The target is a tetratricopeptide repeat protein from an unclassified Nostoc.

Target sequence: MSYYRSGIASNPDNIQLYHQALTIKPDDEQIHLQLGNALVRQNRFDDAIATYQTALQFHPENFEIHLELAKTLEEWH

Starting antibody Fv, numbered sequentially along each chain: VH: QVQLQQSGGGSVKPGGSLKLSCSASGFDVDEYSMSWVRQTPEKRLEWVASMFIIGNTNYPDTVKGRFTISRDTVKNIVYLQMSSLRSEDTAMYYCVRAQYPDSYWGQGTTVTVSS VL: DVLLTQTPLSLPVSLGEQASISCRSSQSPRSIFGIYRLEWYLQKPGQSPKLLIYKVSKRASGVPDRFSGSGSGTDFTLKISRVEAEDLGIYYCFQYPIPYWTFGGGTKLEIK

Predicted starting complex, target first:
């Protein structure tokens, strides 16, 4: 897992690294958050919303993910 | 250049199965959400499946449990596995990459379910 | 669930006339924050559907200015100021209240 976190830190827009990390730990809230944020940076708001909503199924009280989802929903509209 | 080339349609009796293929070029199928939309003989457009970037899927109740979207990231293909087919599943099936505001549709593949 | 109701189902026109197509969105209480953008698609004979209008009123790349979209709330309209032969086909409105895709029933634009 720390190998994938280091790779993501160096290449935060590489979607494949997020896929690899989530194959190992599908419920990792930080990987979901970082992937969602990367998708927002690319103006891919519908994909970002789906990513945040999936993370909230695992971590329904995670404030940071709720905040980013709300901000992204505002941008989508 | 983004292209979606479809195959795998045909005729089948009720209760049968088919697997549709959508070969993508110009992008990797795990970079974007991918979807299937069907057009009935009455010309209604109906969404039937989506696979999001992280691999989670969603379906309308009309096909849930009977249809499965999947992907092969090595061959760069999106599939729609259809089972327990009914006459109301007769349609032209489109593979779609719709990343707002872009919309890319395959050429369509006909599925006919009849006795 | 969001339902899109299009009227009319068939719209015969003469070339050069104005055409107007209506789309009404059903909204559930759960979608109060999710009044989603409305899009219009045109499917010409023998072709796949193609994006025409997005964000209610913005024309997609290459779409002539005789096409205009308008509306707010639950009521939306597509207008074609002067119908040309290349405009014939079936028009669909569309909303994407993630993760569900919703299409209107279609409006066939055809020559009288």
């Amino acid at each position: 897992m720390s190998y994938y976190r280091s790779g993501i830190a160096s290449n935060p827009d590489n979607i494949q690294l997020y896929h690899q990390a989530l194959t190992i730990k599908p419920d990792d809230e930080q990987i979901h958050l970082q992937l969602g944020n990367a998708l927002v940076r690319q103006n891919r708001f519908d994909d970002a919303i789906a990513t945040y909503q999936t993370a909230l199924q695992f971590h329904p009280e995670n404030f940071e993910i709720h905040l980013e989802l709300a901000k992204t929903l505002e941008e989508w509209h | 250049q983004v292209q979606l080339q479809q195959s795998g349609g045909g005729s089948v009796k009720p209760g049968g199965s088919l697997k549709l293929s959508c070969s993508a070029s110009g992008f990797d199928v795990d970079e974007y959400s991918m979807s299937w939309v069907r057009q009935t003989p009455e010309k209604r457009l109906e969404w039937v499946a989506s696979m999001f970037i992280i691999g989670n899927t969603n379906y309308p109740d009309t096909v849930k449990g009977r249809f499965t979207i999947s992907r092969d990231t090595v061959k760069n293909i999106v599939y729609l596995q259809m089972s327990s087919l009914r006459s109301e599943d007769t349609a032209m099936y489109y593979c779609v990459r719709a990343q707002y505001p872009d919309s890319y549709w395959g050429q369509g593949t006909t599925v006919t379910v009849s006795s | 669930d969001v339902l899109l109701t299009q009227t009319p189902l068939s719209l015969p026109v003469s070339l050069g006339e104005q055409a107007s197509i209506s789309c009404r969105s059903s909204q559930s209480p759960r979608s109060i924050f999710g009044i989603y953008r409305l899009e219009w698609y045109l499917q010409k004979p023998g072709q796949s559907p193609k994006l025409l209008i997005y964000k209610v009123s913005k024309r997609a790349s290459g779409v002539p200015d005789r096409f205009s979209g308008s509306g707010s709330g639950t009521d939306f309209t597509l207008k074609i100021s002067r119908v040309e032969a290349e405009d014939l086909g079936i028009y669909y409105c569309f909303q994407y209240p993630i993760p569900y895709w919703t299409f209107g029933g279609g409006t066939k634009l055809e020559i009288k």

All structures and outcomes here come from computational predictions of the binding interface, not from measurements.

The first candidate combines heavy-chain Y32V, I53Y and N56D with light-chain I98F, which decreases its predicted affinity relative to the starting design. Originally, heavy-chain Y32 rests on target R44, heavy-chain I53 fits among target H19, L39 and D47, and heavy-chain N56 hydrogen-bonds to target T54. Light-chain I98 meets target I49 and W76. The variant cannot be placed reliably on the target, so the cause is unclear. The starting design remains the running best.

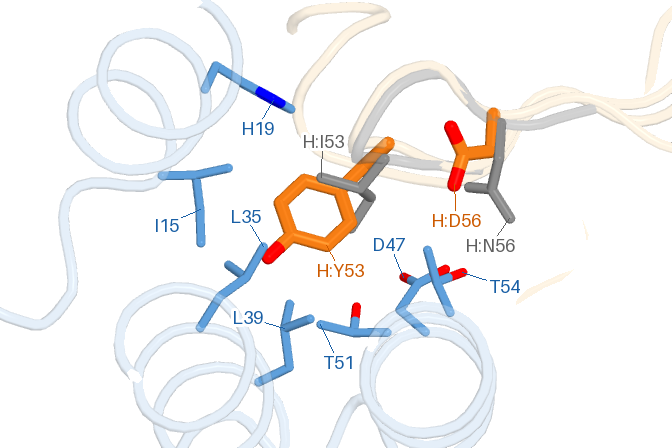
Heavy-chain I53Y and N56D laid onto the earlier pose, with old side chains gray, new ones orange, and target residues, including H19, D47 and T54, blue. Each close-up shows one of several predicted models, with close polar atoms joined by dashes; some don't hold up in repeat predictions, and the text doesn't count them.

After heavy-chain I53V and light-chain P29Y, predicted binding is better than that of the running best. The smaller valine in CDR-H2 gives up target H19 and L39 but stays against D47, and its backbone hydrogen bond moves from H19 to D47. Nearby, heavy-chain I54 gains contact with target H32, while heavy-chain S33 loses its bond to target D47. Light-chain position 29 has no stable contact in either form, so a resettled CDR-H2 is a plausible but unproven explanation. Both substitutions are carried forward.

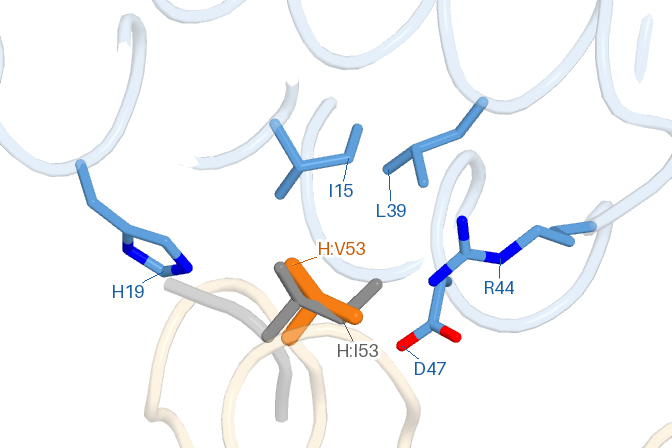
Heavy-chain I53V with target H19, L39 and D47.

The variant with heavy-chain F52S and light-chain I35E is predicted to underperform the running best by a wide margin. Heavy-chain F52 covers target A50, whereas light-chain I35 has no consistent partner. The new binding arrangement is uncertain, but serine may be too small and polar to cover the alanine as a ring does. The added glutamate could also contribute, and neither substitution is kept.

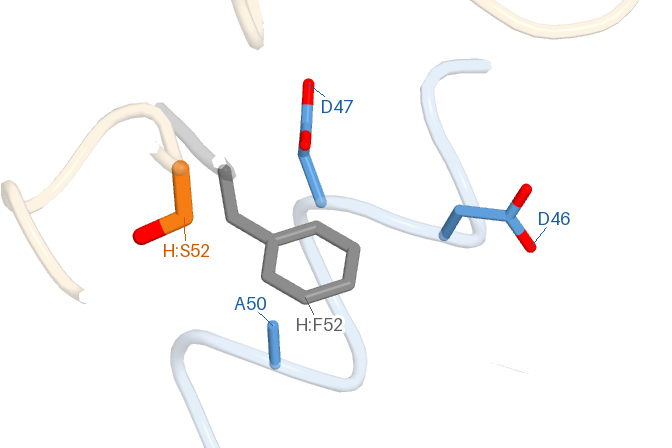
Heavy-chain F52S with target D46, D47 and A50.

For the candidate with heavy-chain D30E and Y32V plus light-chain F33H and Y96F, predicted affinity declines sharply. In the running best, heavy-chain D30 hydrogen-bonds to target Q16 and H19, and heavy-chain Y32 lies against target R44. Light-chain F33 meets target L73, and light-chain Y96 meets target D46 and W76. No dependable pose emerges to show which of these contacts suffers, and the set is dropped.

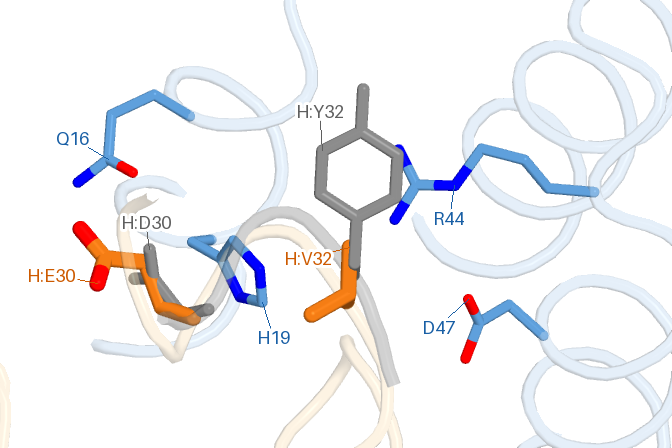
Heavy-chain D30E and Y32V with target Q16, H19 and R44.

Within the binder, heavy-chain N56H with light-chain R37Y greatly decreases computed affinity. The asparagine hydrogen-bonds to target T54, and the arginine lies against target W76. Rigid rings may fit poorly at one or both sites, although the variant's placement is too uncertain to confirm this. The running best stands.

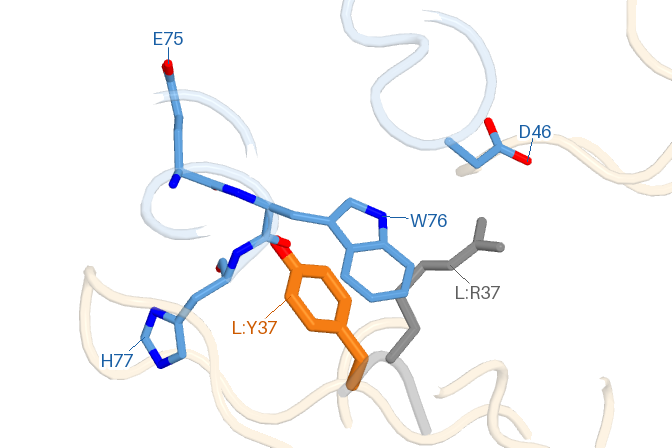
Light-chain R37Y laid onto the earlier pose, near target D46, W76 and H77.

With heavy-chain I54L and light-chain I35P, R37P and Y96R, modelled binding is better than that of the running best. Light-chain R96 keeps the tyrosine's contact with target W76 and forms a salt bridge with target D46, giving that acid a complementary charge. Heavy-chain L54, which branches farther from the backbone than isoleucine, trades target H32 for the hydrophobic L22 and L35 while retaining T51.

Light-chain P37 still rests on target W76, and light-chain P35 only grazes target H77. Elsewhere, heavy-chain S33 regains its bond to target D47, and light-chain F33 reaches target E74. The charge pair and leucine packing are likely contributors, though neither is tested alone. All four substitutions are carried forward.

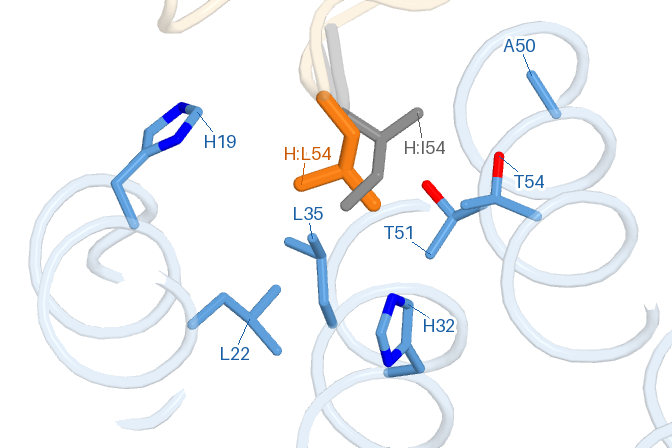
Heavy-chain I54L with target L22, H32, L35 and T51.

The light-chain F33G variant's predicted binding parallels the running best. Removing the ring sacrifices packing against target L73, E74 and H77, but the glycine backbone hydrogen-bonds to H77. Either that bond compensates or the ring contributes less than its contacts suggest. Phenylalanine stays.

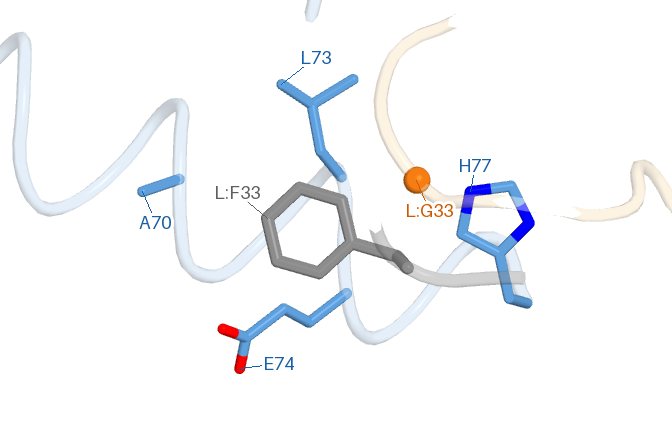
Light-chain F33G with target L73, E74 and H77.

For the light-chain I98L variant, expected affinity holds steady. Both isomers sit against target I49, suggesting that this hydrophobic contact tolerates either branching pattern. The running best keeps isoleucine.

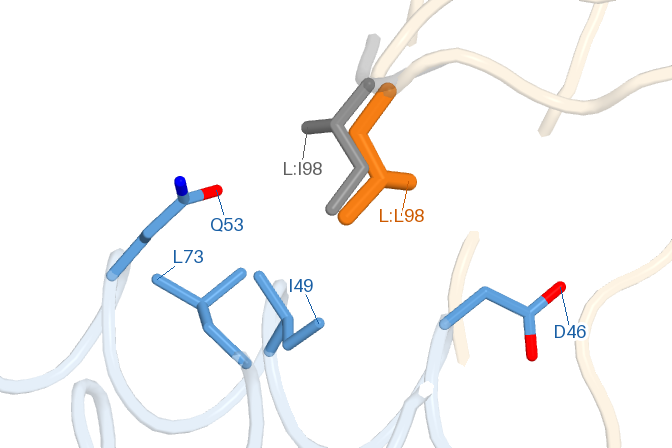
Light-chain I98L with target D46, I49 and Q53.

Heavy-chain L54N together with light-chain Q27R greatly decreases the binder's predicted affinity. Asparagine hydrogen-bonds to target T54 but abandons the leucine's contacts with target L22, L35 and T51. Heavy-chain D28 also loses its bond to target Q16. Since light-chain position 27 makes no lasting contact either way, the likely lesson is that a hydrogen bond cannot replace burial of this nonpolar patch. Both substitutions are discarded.

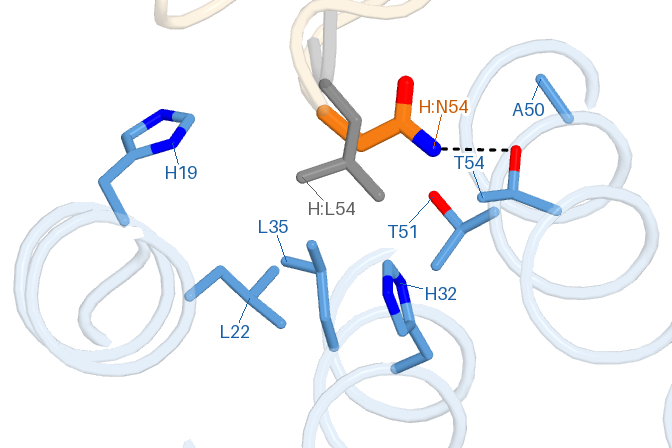
Heavy-chain L54N with target L22, L35, T51 and T54.

After heavy-chain D30L and Y100N, computed binding is worse than that of the running best. Leucine preserves the contacts with target H19, but its side chain cannot hydrogen-bond to target Q16. In CDR-H3, asparagine loses the tyrosine's packing against target W76 and only brushes target N43 and D46. Heavy-chain S33 and V53 also lose their backbone bonds to target D47. Gains elsewhere, including a bond from heavy-chain V53 to target H19, apparently fall short, and the pair is not kept.

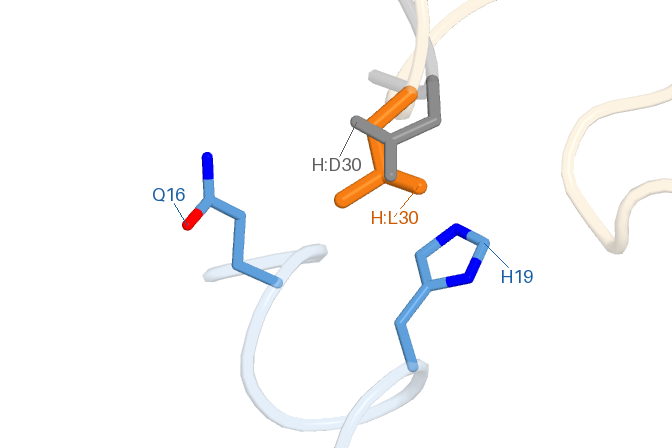
Heavy-chain D30L with target Q16 and H19.

The candidate carrying heavy-chain S33N, F52P and V53R with light-chain Y36V is predicted to underperform the running best severely. The original heavy-chain residues all converge on target D47, while light-chain Y36 lies against target W76 and H77. Without a trustworthy pose, we can only suspect that proline distorts CDR-H2, that larger side chains crowd the aspartate, or that the lost rings matter. None is retained.

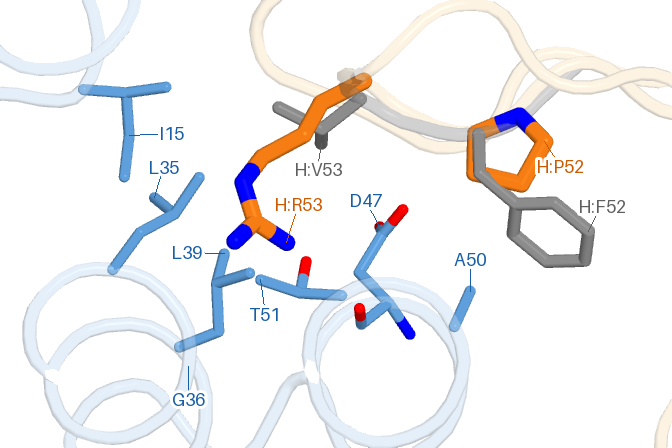
Heavy-chain V53R and F52P laid onto the earlier pose, near target L39, D47 and A50.

For heavy-chain D30V combined with light-chain F33N, G34S and Y36F, modelled affinity holds steady. Heavy-chain V30 loses the bond to target Q16, but heavy-chain E31 picks one up. Light-chain N33 lets go of the target, light-chain S34 skims target H77 as glycine does, and light-chain F36 keeps target W76 while exchanging H77 for D46 and I49. Backbone bonds to target D47 disappear, as does the contact of light-chain R96 with target W76. Gains and losses seem to cancel, and the running best is unchanged.

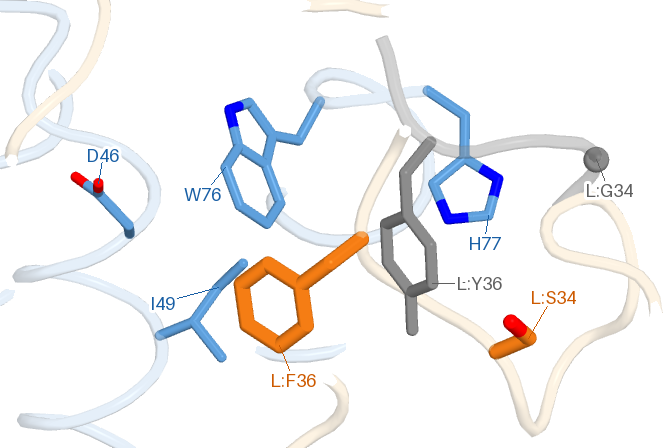
Light-chain Y36F and G34S with target D46, I49, W76 and H77.

Within the binder, light-chain Y36F alone increases predicted affinity. The ring still lies against target W76 and H77, and new hydrogen bonds join heavy-chain Y100 to target W76 and the light-chain G34 backbone to target H77. Removing the hydroxyl may let these neighbours settle more favorably. The substitution is carried forward, and its companions in the previous candidate apparently masked its benefit.

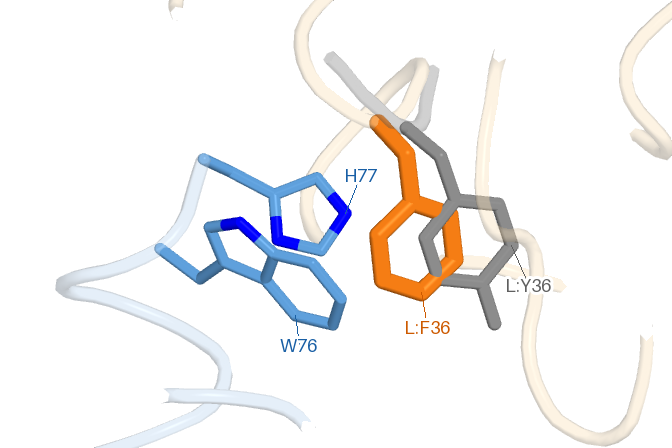
Light-chain Y36F with target W76 and H77.

Following heavy-chain E31Q, Y32F, N56A and Y100H, predicted binding is far worse than that of the running best. Heavy-chain Q31 and F32 preserve the contacts with target R44, and heavy-chain position 56 is only marginally engaged before or after. The histidine, however, loses the tyrosine's bond to target W76 and finds no stable partner. Heavy-chain D28 also releases target Q16, and heavy-chain L54 releases target T51. Losing heavy-chain Y100 is a reasonable suspect, though it is not isolated, and the set is dropped.

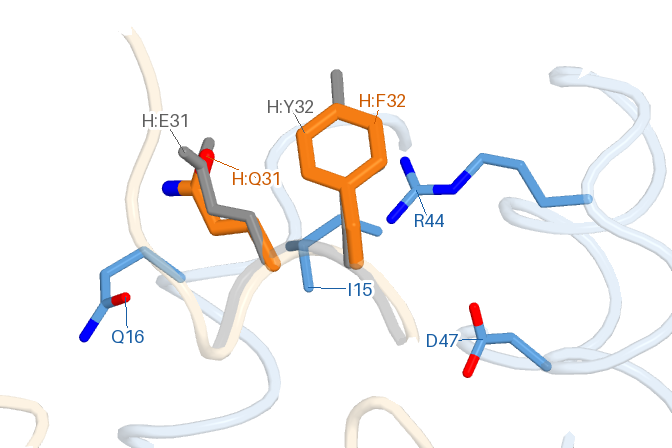
Heavy-chain E31Q and Y32F with target Q16, R44 and D47.

The heavy-chain S33Y variant's computed binding falls far short of the running best. Serine hydrogen-bonds to target D47 through both backbone and side chain. Tyrosine keeps the backbone bond but replaces the other with a ring against target D46 and D47, probably covering carboxylates without satisfying them. Even with new contacts from heavy-chain E31 to target I15 and Q16, the exchange is unfavorable, so serine stays.

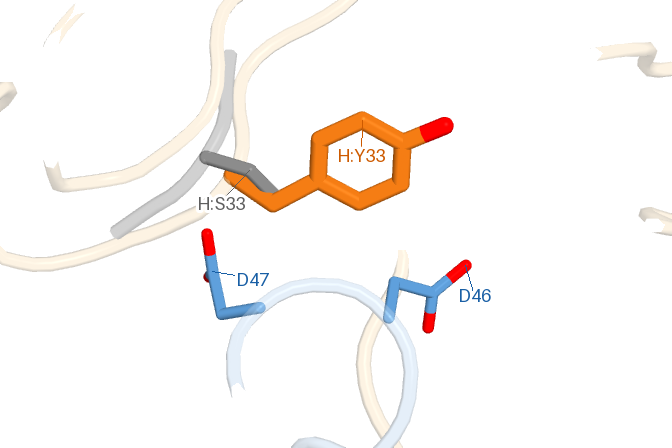
Heavy-chain S33Y with target D46 and D47.

For the candidate with heavy-chain D30N, F52Y, N56Q and A98F, predicted affinity improves. Heavy-chain N30 keeps the bonds to target Q16 and H19 without a negative charge. Heavy-chain Y52 adds target D46 to the ring's contacts with D47 and A50, and the longer heavy-chain Q56 reaches target T54 to form a hydrogen bond. Heavy-chain position 98 has no regular contact in either form, so any effect there is probably indirect. Light-chain F36 gains target L73 as light-chain I98 loses target W76. Credit cannot be divided, and all four substitutions are carried forward.

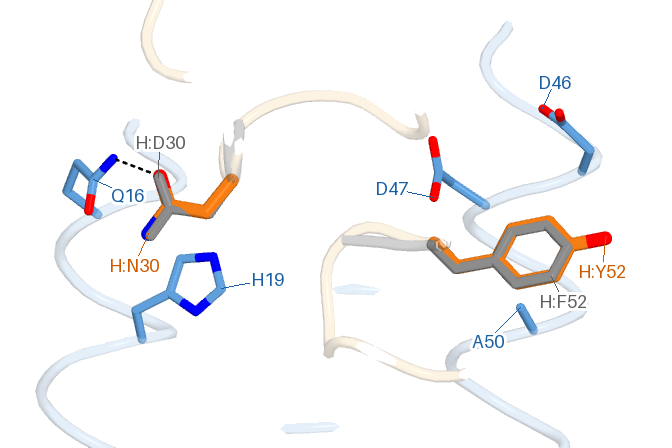
Heavy-chain D30N and F52Y with target Q16, H19, D46, D47 and A50.

Introducing heavy-chain Y52A and Y100H with light-chain G34R and K55H greatly decreases expected affinity. Alanine leaves target D46 and D47 and scarcely reaches A50. Both histidines contact target W76, but the bond from heavy-chain Y100 to that residue is gone, along with its packing against target F45. Light-chain R34 touches target H77 without the glycine's backbone bond. The whole binder shifts, losing hydrogen bonds to target Q16 and D47, which suggests that the tyrosines may help position it. The running best stands.

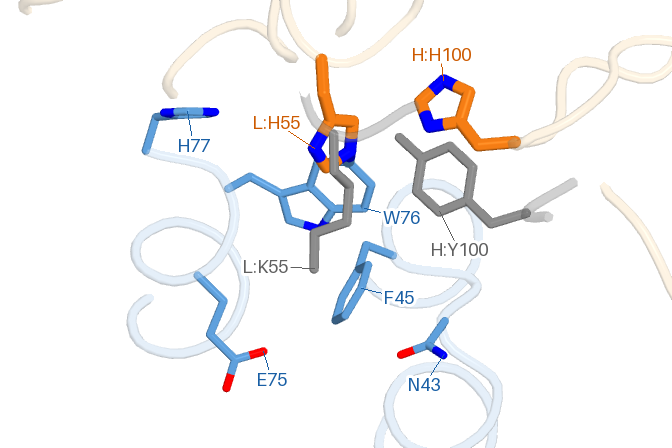
Light-chain K55H and heavy-chain Y100H with target F45, E75 and W76.

After heavy-chain Q99D and light-chain G34R, I98V and Y100P, modelled binding is worse than that of the running best. Light-chain R34 trades the backbone bond to target H77 for contact with target E74 and E75, and the shorter light-chain V98 loses target I49. The other two positions have no persistent contact before or after. Light-chain Y29 and P97 gain contacts at the end of the target chain, but light-chain F33 loses target L73 and H77, and heavy-chain Y100 loses its bond to target W76. This rearrangement appears to cost more than it returns, and it is not kept.

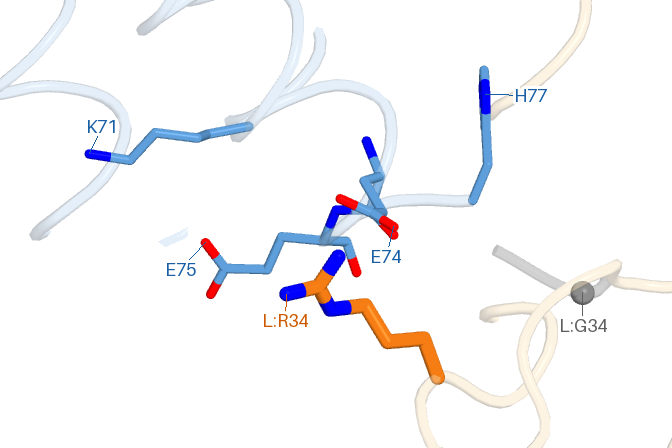
Light-chain G34R near target E74, E75 and H77, with the old binder laid onto the new pose.

The overall best design carries heavy-chain D30N, F52Y, I53V, I54L, N56Q and A98F with light-chain P29Y, I35P, Y36F, R37P and Y96R. It is predicted to bind far better than the starting design, and its interface is modelled with confidence.

Its sequence: VH: QVQLQQSGGGSVKPGGSLKLSCSASGFDVNEYSMSWVRQTPEKRLEWVASMYVLGQTNYPDTVKGRFTISRDTVKNIVYLQMSSLRSEDTAMYYCVRFQYPDSYWGQGTTVTVSS VL: DVLLTQTPLSLPVSLGEQASISCRSSQSYRSIFGPFPLEWYLQKPGQSPKLLIYKVSKRASGVPDRFSGSGSGTDFTLKISRVEAEDLGIYYCFQRPIPYWTFGGGTKLEIK

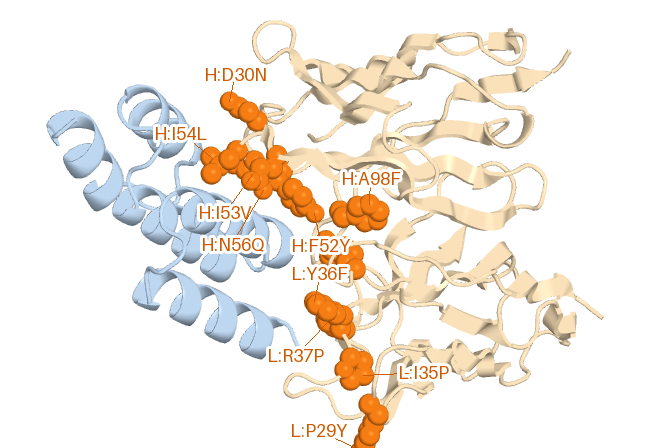
The whole final complex, with the target pale blue, the binder pale orange, and side chains that differ from the start as orange spheres.

The predictions favor a binder that gives the target's acidic D46 and D47 close-fitting partners. That means a small hydrogen-bonding serine at heavy-chain 33, an aromatic ring at heavy-chain 52, a compact valine at heavy-chain 53 and a positive arginine at light-chain 96. They also favor leucine at heavy-chain 54 against target L22 and L35. Polar side chains complete this region, with heavy-chain D28 and N30 bonding to target Q16 and heavy-chain Q56 to target T54, while heavy-chain E31 and Y32 hold target R44.

Around target W76 and H77, the favored arrangement is phenylalanine at light-chain 36, tyrosine at heavy-chain 100 and a backbone bond from light-chain G34. Light-chain 33 tolerates glycine, and light-chain 98 accepts leucine. The preferences at heavy-chain 33 and light-chain 36 rest on single substitutions, while the others are inferred from combinations and contacts. The predictions argue against bulk at heavy-chain 33 or 53, a polar residue at heavy-chain 54, and smaller replacements for the aromatic residues at heavy-chain 52 and 100, even when such substitutions bring new contacts.